# Nanobody mutations at the BlaI interface

The target is the bacterial transcriptional regulator BlaI: MFSPLEAEVMRVIWRKGSATVREVWLALRDDGKRLAYTTVMTVMVRLHEKGLLRRVKEGKGYRYFPTQPHETLLRRFAMAVVDRLVAVFGEPAVSYLAEIVAERRRR

The starting nanobody, numbered sequentially along its chain: QVQLQESGGGLVQAGGSLRLSCAASGNISSIFEMGWYRQAPGKEREFVAGIFDDKTSYADSVKGRFTISRDNAKNTVYLQMNSLKPEDTAVYYCAAWDYVRHYEYWGQGTQVTVSS

Predicted complex (target, then binder):
């Protein structure tokens, strides 16, 4: 399960193909997120520890890569959200999500 | 198994160009990322350039001089290296990431030597 910031970091790295901590930090700033550099670094290390990023040495730091294609990661994230809703609210959560999705598609 | 075959290395004068090739063969259906790394004598191996899906990334030291590209029909990636400097002297390795097997395959490396 991704925190909101973890999800934003993953989207930035997917958009770029790979990124250093500095590159993610700058991209988030350009998106309007003013975060401490060390906060971004901590999140990227956590994503690496969770197996969602891999990394290679680049200069004094690391370049991070997604471990999975974007669609694969998106599917995993979506399934985790559904599973969490079911865990909290039961199977009716699935029916409500299906209705909401159908409504969005009709617009 | 995946095999990576590198070619294109050699000796070149500063300011010159080389084009490296890396052909992937074998069980390649889940190879999603390919890239180039280099290792100079006495240094750690470092990232040079990569293609993940259709996105390209470059180390700062090579931006504007090197271009990575891919021929999907041949399962081959290329590294066009222009404006070469003596600091680019290294063994260049092709690598491929298999996202299903969670495994990274490496070529044997090709020597690039840039003389003054």
């Amino acid at each position: 399960m991704f925190s909101p910031l973890e999800a934003e970091v993953m989207r930035v790295i997917w958009r770029k193909g790979s990124a250093t901590v500095r590159e993610v930090w700058l991209a988030l700033r350009d998106d309007g997120k003013r975060l401490a550099y060390t906060t971004v670094m901590t999140v990227m290390v956590r994503l690496h520890e969770k197996g969602l990023l891999r990394r290679v040495k680049e200069g004094k730091g690391y370049r991070y890569f997604p471990t999975q294609p974007h669609e694969t990661l998106l599917r995993r994230f979506a399934m985790a959200v559904v599973d969490r809703l079911v865990a909290v609210f039961g199977e009716p959560a699935v029916s409500y999500l299906a209705e909401i999705v159908a409504e969005r598609r009709r617009r | 198994q995946v095999q990576l075959q590198e070619s294109g290395g050699g000796l070149v004068q500063a300011g010159g160009s080389l084009r490296l090739s890396c052909a992937a063969s074998g069980n390649i259906s889940s190879i999603f990322e390919m890239g180039w790394y280099r290792q100079a004598p006495g240094k750690e191996r470092e990232f040079v350039a990569g293609i993940f899906d259709d996105k390209t990334s470059y180390a700062d030291s090579v931006k504007g001089r090197f271009t990575i590209s891919r021929d999907n029909a041949k399962n081959t990636v290329y590294l066009q290296m222009n404006s070469l400097k003596p600091e680019d002297t290294a063994v260049y390795y092709c690598a491929a990431w298999d996202y299903v097997r969670h495994y990274e395959y490496w070529g044997q490396g090709t020597q690039v030597t840039v003389s003054s």

All structures and binding effects here are predicted by a model and are not experimental observations.

## The CDR loops and the target's P69 loop

The first candidate carries H102N in CDR3, and its predicted affinity is far lower. Binder H102 only grazes target Q68, yet with asparagine the model finds no reliable complex. So faint a contact does not explain the loss. The starting design remains the running best.

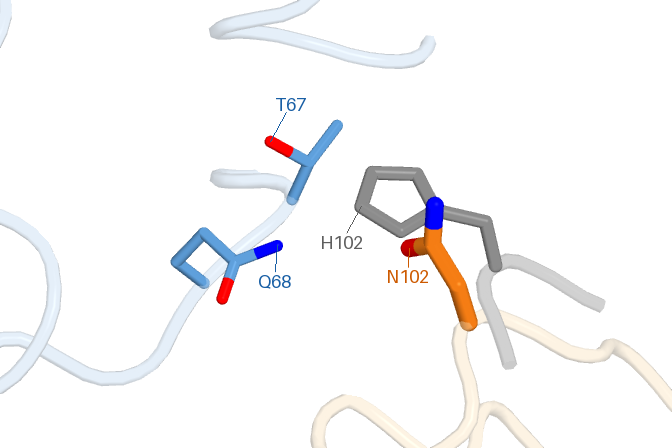
H102N laid onto the earlier pose near target T67 and Q68, with the old side chain gray, the new one orange and target residues blue. Each close-up shows one of several predicted models, with close polar atoms joined by dashes; the text follows the consensus of the predictions, so the two can differ.

F32T in CDR1 and A59P in CDR2 leave computed binding about level. Threonine rests on target P69 as phenylalanine does, and proline settles against target E58, which alanine only brushes. Elsewhere, binder E44 leaves target K57, and binder K63 loses its salt bridge to target E23. Neither mutation is kept.

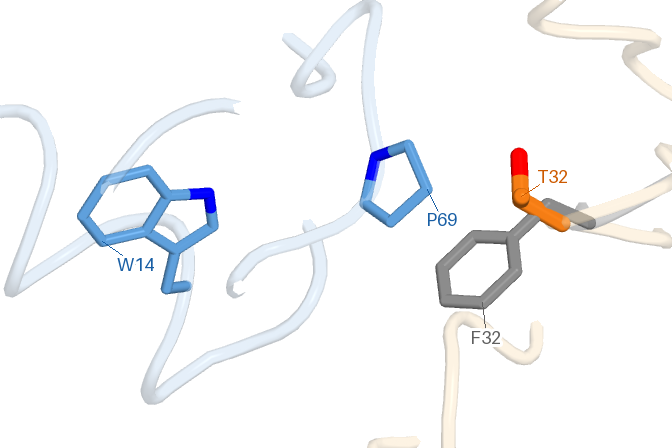
F32T beside target W14 and P69.

## CDR2 and the target's W14 to S18 stretch

The CDR2 pair F52Q and T56R is predicted to strengthen binding. Packing of binder F52 on target W14, G17 and P66 gives way to a glutamine hydrogen bond with the G17 backbone. Binder T56 skims target K16, while R56 has no steady partner. Binder F47 also gains a backbone hydrogen bond to target K57, though binder S57 loses one to target S18. Neither mutation can be credited alone, and both enter the running best.

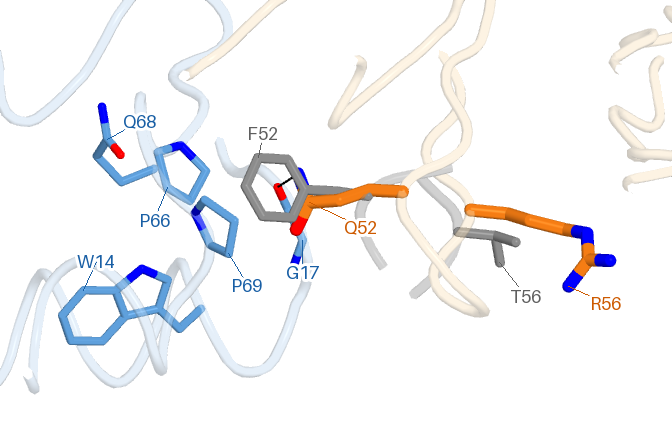
F52Q and T56R with target W14, G17, P66, Q68 and P69.

With K55G, also in CDR2, computed binding goes up. The lysine lies across target W14, R15, K16 and G17, whereas glycine makes only glancing contact. Binder Q52 moves its hydrogen bond to the target W14 backbone and binder R56 bonds backbone to backbone with target K16, while binder F47 loses its bond to target K57. Glycine probably lets the loop fit more closely, and it removes a positive charge beside a basic patch. K55G is carried forward.

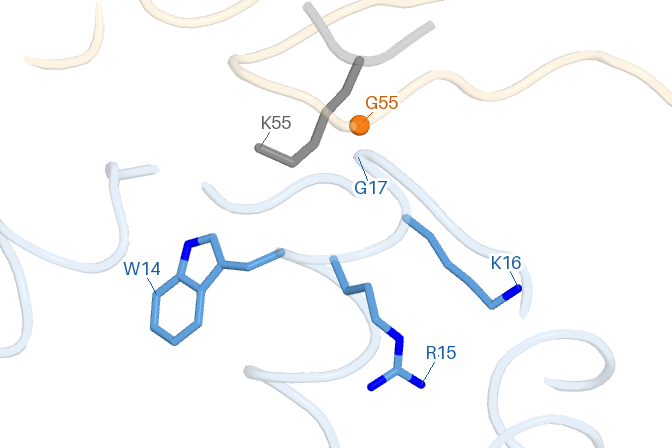
K55G facing target W14, R15, K16 and G17.

## CDR1 and CDR3 along the target's R54 and F65 to P69

F32S is computed to be strongly unfavorable. In the running best, the binder's CDR1 phenylalanine covers target P66, Q68 and P69, but with serine no dependable pose emerges. This background may rely on that packing, so F32 stays.

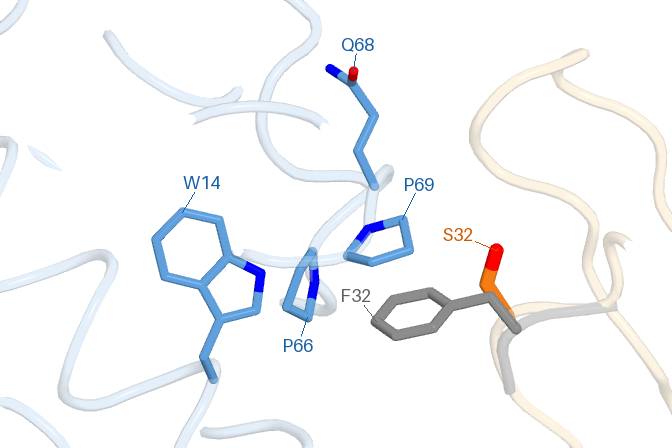
F32S laid onto the earlier pose near target W14, P66, Q68 and P69.

Predicted affinity is lower for F32Y combined with R56S. Tyrosine holds target Q68 and P69 but lets go of P66, and serine loses the backbone hydrogen bond to target K16. Either loss could be responsible, and the candidate is dropped.

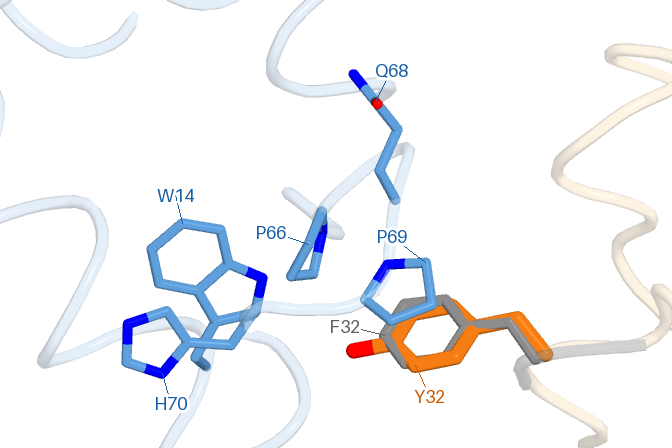
F32Y with target W14, P66, Q68, P69 and H70.

W97Y in CDR3 is predicted to weaken binding. Both rings lie against target R54 and T67, but only tryptophan donates a hydrogen bond to the T67 backbone. That bond may matter in this background, and W97 is retained.

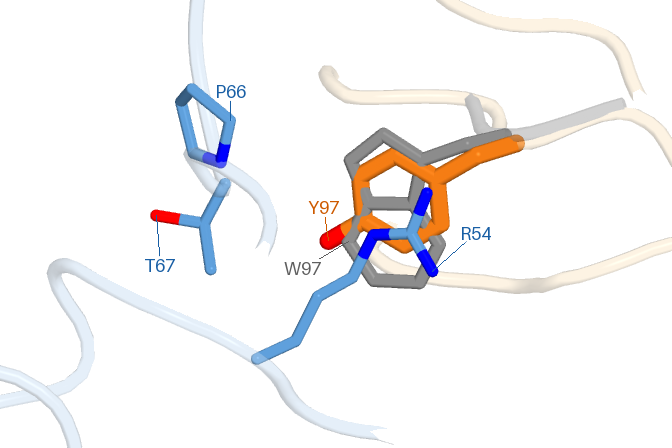
W97Y near target R54, P66 and T67.

Together, E33Q in CDR1 and A59V in CDR2 are computed to be favorable. Position 33 still sits on target F65, but trades a salt bridge with target R54 for hydrogen bonds to R54 and the target P66 backbone. An amide can donate as well as accept, which a charged carboxylate cannot. Valine reaches target E58, where alanine has no steady contact, and binder F32 extends onto target T67. The pair joins the running best, with the credit undivided.

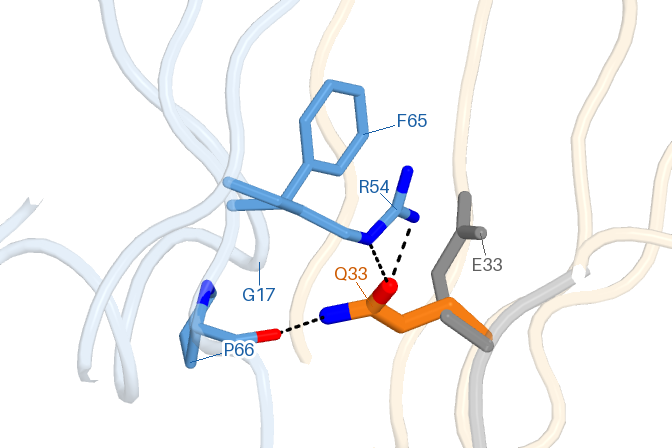
E33Q among target G17, R54, F65 and P66.

Computed binding goes down sharply with F32W and Y99I. Tryptophan covers the same target stretch as phenylalanine, P66 to P69. In CDR3, binder Y99 spans target Q68, P69 and T72, while isoleucine reaches only P69. Binder Q52 and R56 also lose their hydrogen bonds to the target backbone. Reduced coverage at 99 or extra bulk at 32 could be the cause, and neither is adopted.

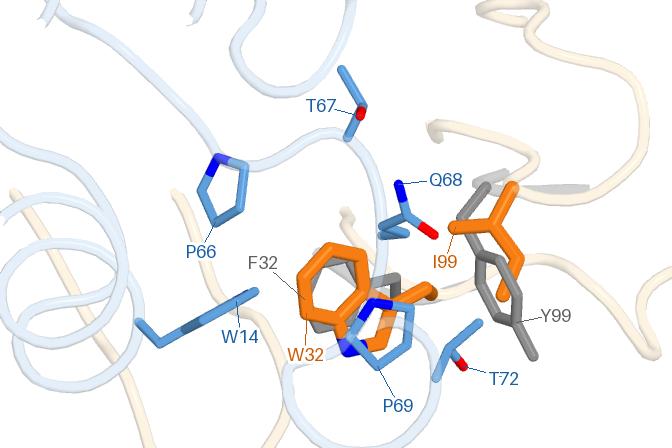
F32W and Y99I with target W14, P66 to P69 and T72.

## Contacts around the target's S18 and R54

The CDR2 mutations G55N and S57T are predicted to be harmful. Asparagine bonds to the target W14 backbone, which glycine does not. Threonine keeps serine's hold on target S18, adds bonds to the target K16 and S18 backbone, and meets target R63. However, binder R56 and Y58 lose their backbone hydrogen bonds to target K16 and R63, suggesting that larger side chains shift the loop. The running best is unchanged.

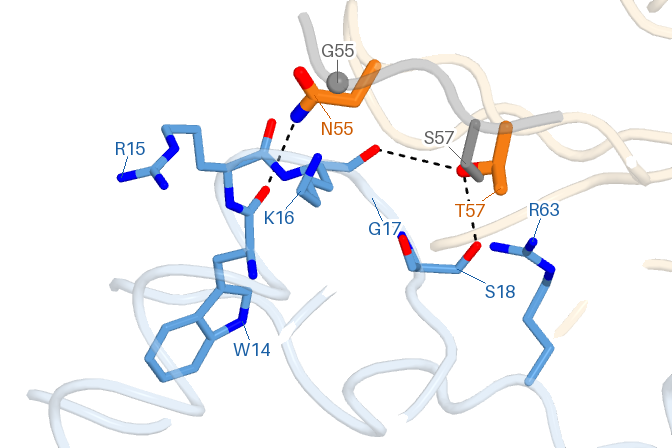
S57T and G55N along target W14 to S18 and R63.

For F32D with the reversion Q33E, predicted affinity is much lower. The running best uses these CDR1 positions to cover target F65 to P69 and to hydrogen-bond with target R54 and P66, but the candidate cannot be placed with confidence. Adjacent carboxylates may be costly to bury against this partly nonpolar surface. Both are discarded.

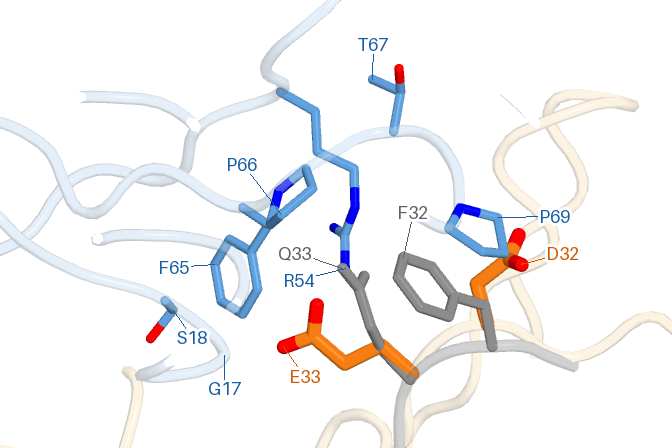
Q33E and F32D laid onto the earlier pose near target R54, F65, P66, T67 and P69.

G55D plus S57Y is predicted to weaken binding greatly. Aspartate, like glycine, scarcely meets target K16 and G17, and it forms no salt bridge. Tyrosine spreads over target G17, S18 and F65 and bonds to the target K16 and S18 backbone, but loses serine's bond to the S18 side chain. Binder Q52 comes away from target W14 and G17, perhaps because the loop is crowded. The pair is rejected.

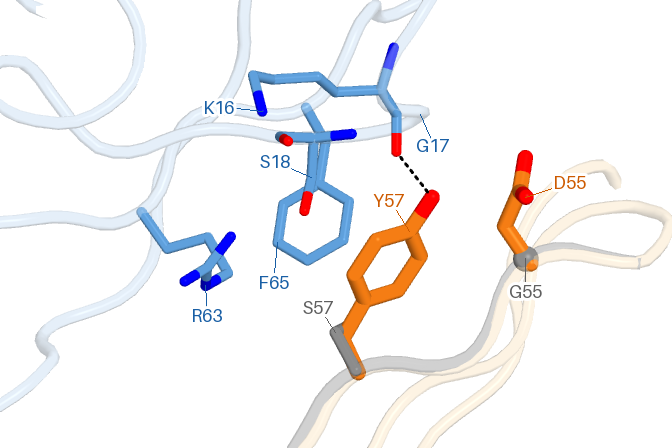
S57Y and G55D near target K16, G17, S18, R63 and F65, with the old binder laid onto the new pose.

Combining R56E with W97D is computed to be highly unfavorable. Glutamate loses the backbone bond to target K16. Aspartate forms a salt bridge with target R54, but gives up tryptophan's packing there and its bond to target T67, while binder Q33 loses target R54 and F65. The new charge pair apparently cannot cover these losses, so the running best stands.

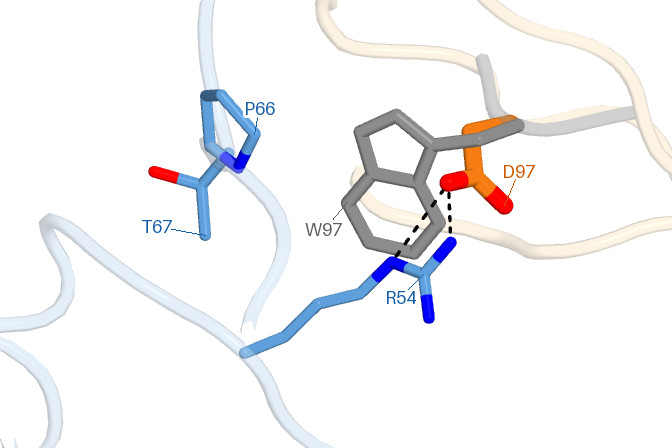
W97D beside target R54, P66 and T67.

With G55L and S57D, computed binding goes down steeply. Leucine presses on target K16 and G17, which glycine only skirts. Aspartate hydrogen-bonds to target S18, as serine does, and adds a salt bridge to target R63. Yet binder Q52 again loses target W14 and G17, and binder F32 leaves target P66. The added contacts seem to displace more useful ones, and neither mutation is kept.

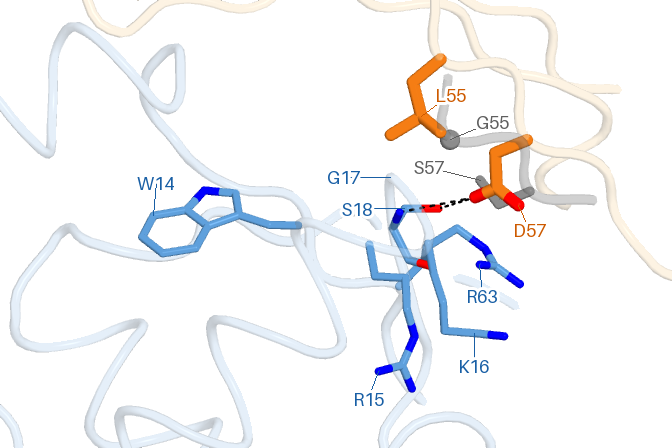
S57D and G55L along target W14 to S18 and R63.

S57G paired with Y99D is predicted to be very harmful. It removes both the serine hydroxyl that bonds to target S18 and the ring lying on target Q68, P69 and T72. No trustworthy pose results, and the two effects cannot be separated. Binder S57 and Y99 stay.

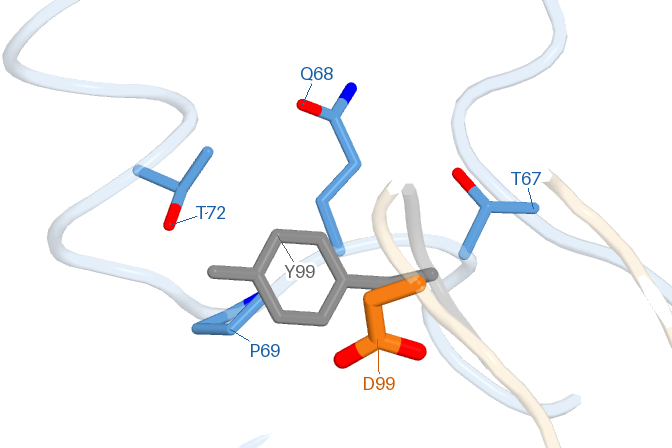
Y99D laid onto the earlier pose near target T67, Q68, P69 and T72.

## Side chains around the target's P66

Q33L gives a lower predicted affinity. Leucine still rests on target F65 but cannot hydrogen-bond to target R54 or the P66 backbone, and binder F32 slips off target T67. This site appears to need polar contacts as well as packing, so glutamine is retained.

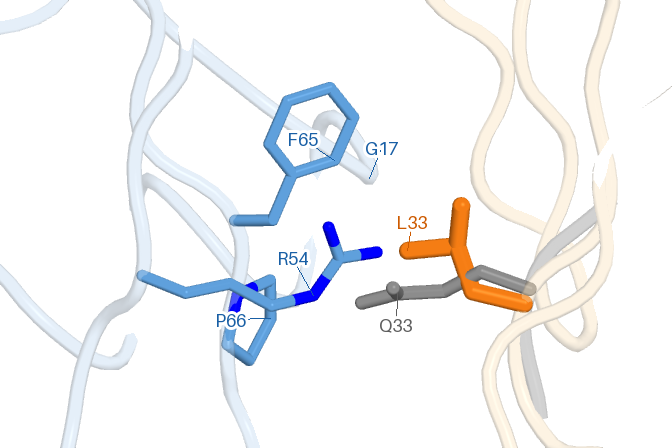
Q33L among target G17, R54, F65 and P66.

W97Y, now in the background containing Q33 and V59, is predicted to be harmless. Tyrosine again lacks the bond to the target T67 backbone, but lies against both target R54 and T67, where tryptophan now packs only on R54. That may compensate, making the bond dispensable here. Without a gain, W97 stays.

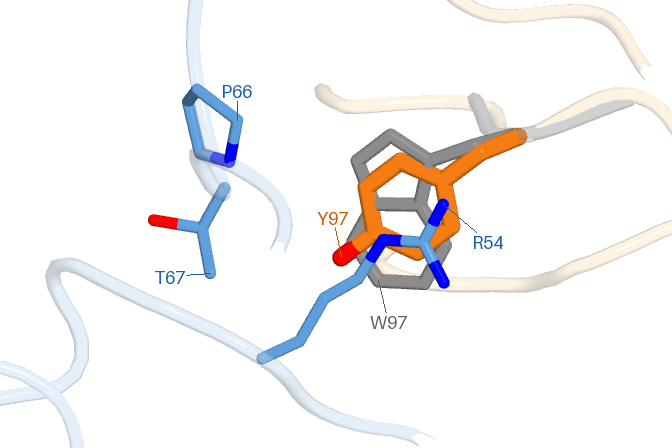
W97Y next to target R54, P66 and T67.

Repeating F32S in this background leaves predicted affinity about the same. Serine keeps only target P69 out of the P66 to P69 stretch, and binder Q52 loses target W14 and G17. These contacts do not explain the tolerance, although the earlier result suggests that it depends on the surrounding residues. The running best keeps F32.

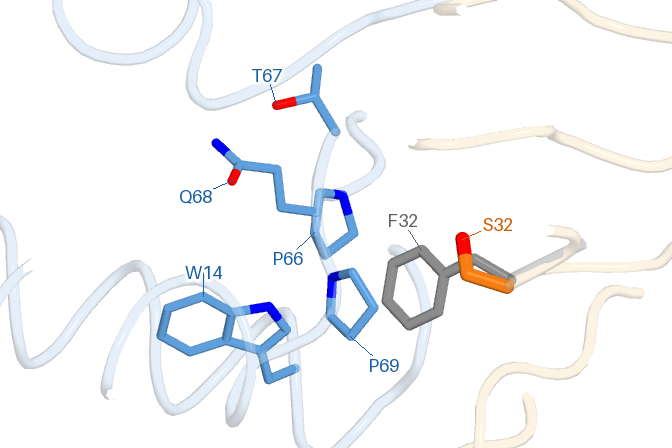
F32S with target W14 and P66 to P69.

Q52M in CDR2 makes little difference to computed binding. Methionine gives up the hydrogen bond to the target W14 backbone and instead nestles against target W14, G17 and P66. Flexible nonpolar packing seems a fair exchange for that bond, and the mutation is not adopted.

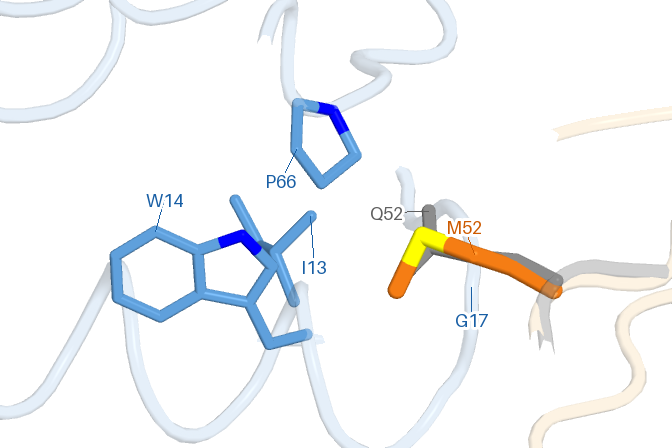
Q52M beside target I13, W14, G17 and P66.

## The whole interface

The best design overall carries E33Q, F52Q, K55G, T56R and A59V. Its predicted affinity is far higher than that of the starting nanobody, and its interface is modelled with confidence.

Final sequence: QVQLQESGGGLVQAGGSLRLSCAASGNISSIFQMGWYRQAPGKEREFVAGIQDDGRSYVDSVKGRFTISRDNAKNTVYLQMNSLKPEDTAVYYCAAWDYVRHYEYWGQGTQVTVSS

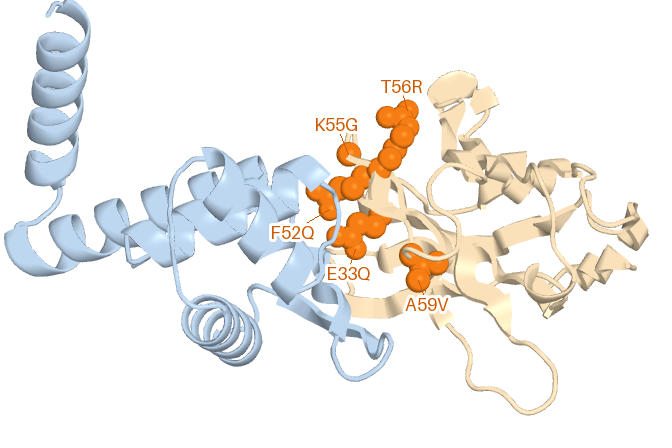
The final complex, with BlaI pale blue, the nanobody pale orange and side chains that differ from the start as orange spheres.

Along the target's W14 to S18 stretch, the predictions favor a closely fitting CDR2. That means glycine at binder 55, a small hydroxyl at 57 for target S18, and glutamine or methionine at 52. Backbone hydrogen bonds run from binder R56 to target K16 and from binder Y58 to target R63, with binder V59 against target E58.

Around target R54 and F65 to T72, they favor an amide at binder 33 and aromatic rings at 97 and 99. Phenylalanine at 32 is the safer choice, since serine is tolerated in only one of the backgrounds tried. Binder F47 on target R63 and F65 completes the surface, along with salt bridges from binder E104 to target R54 and from binder K63 to target E23.

The predictions disfavor leucine at binder 33 and asparagine at 102. They also argue against enlarging 55 and 57 or introducing acidic residues at the loop contacts, even opposite target arginines, although those changes appear only in pairs. A new contact is not expected to help if it costs the backbone hydrogen bonds and packing around it.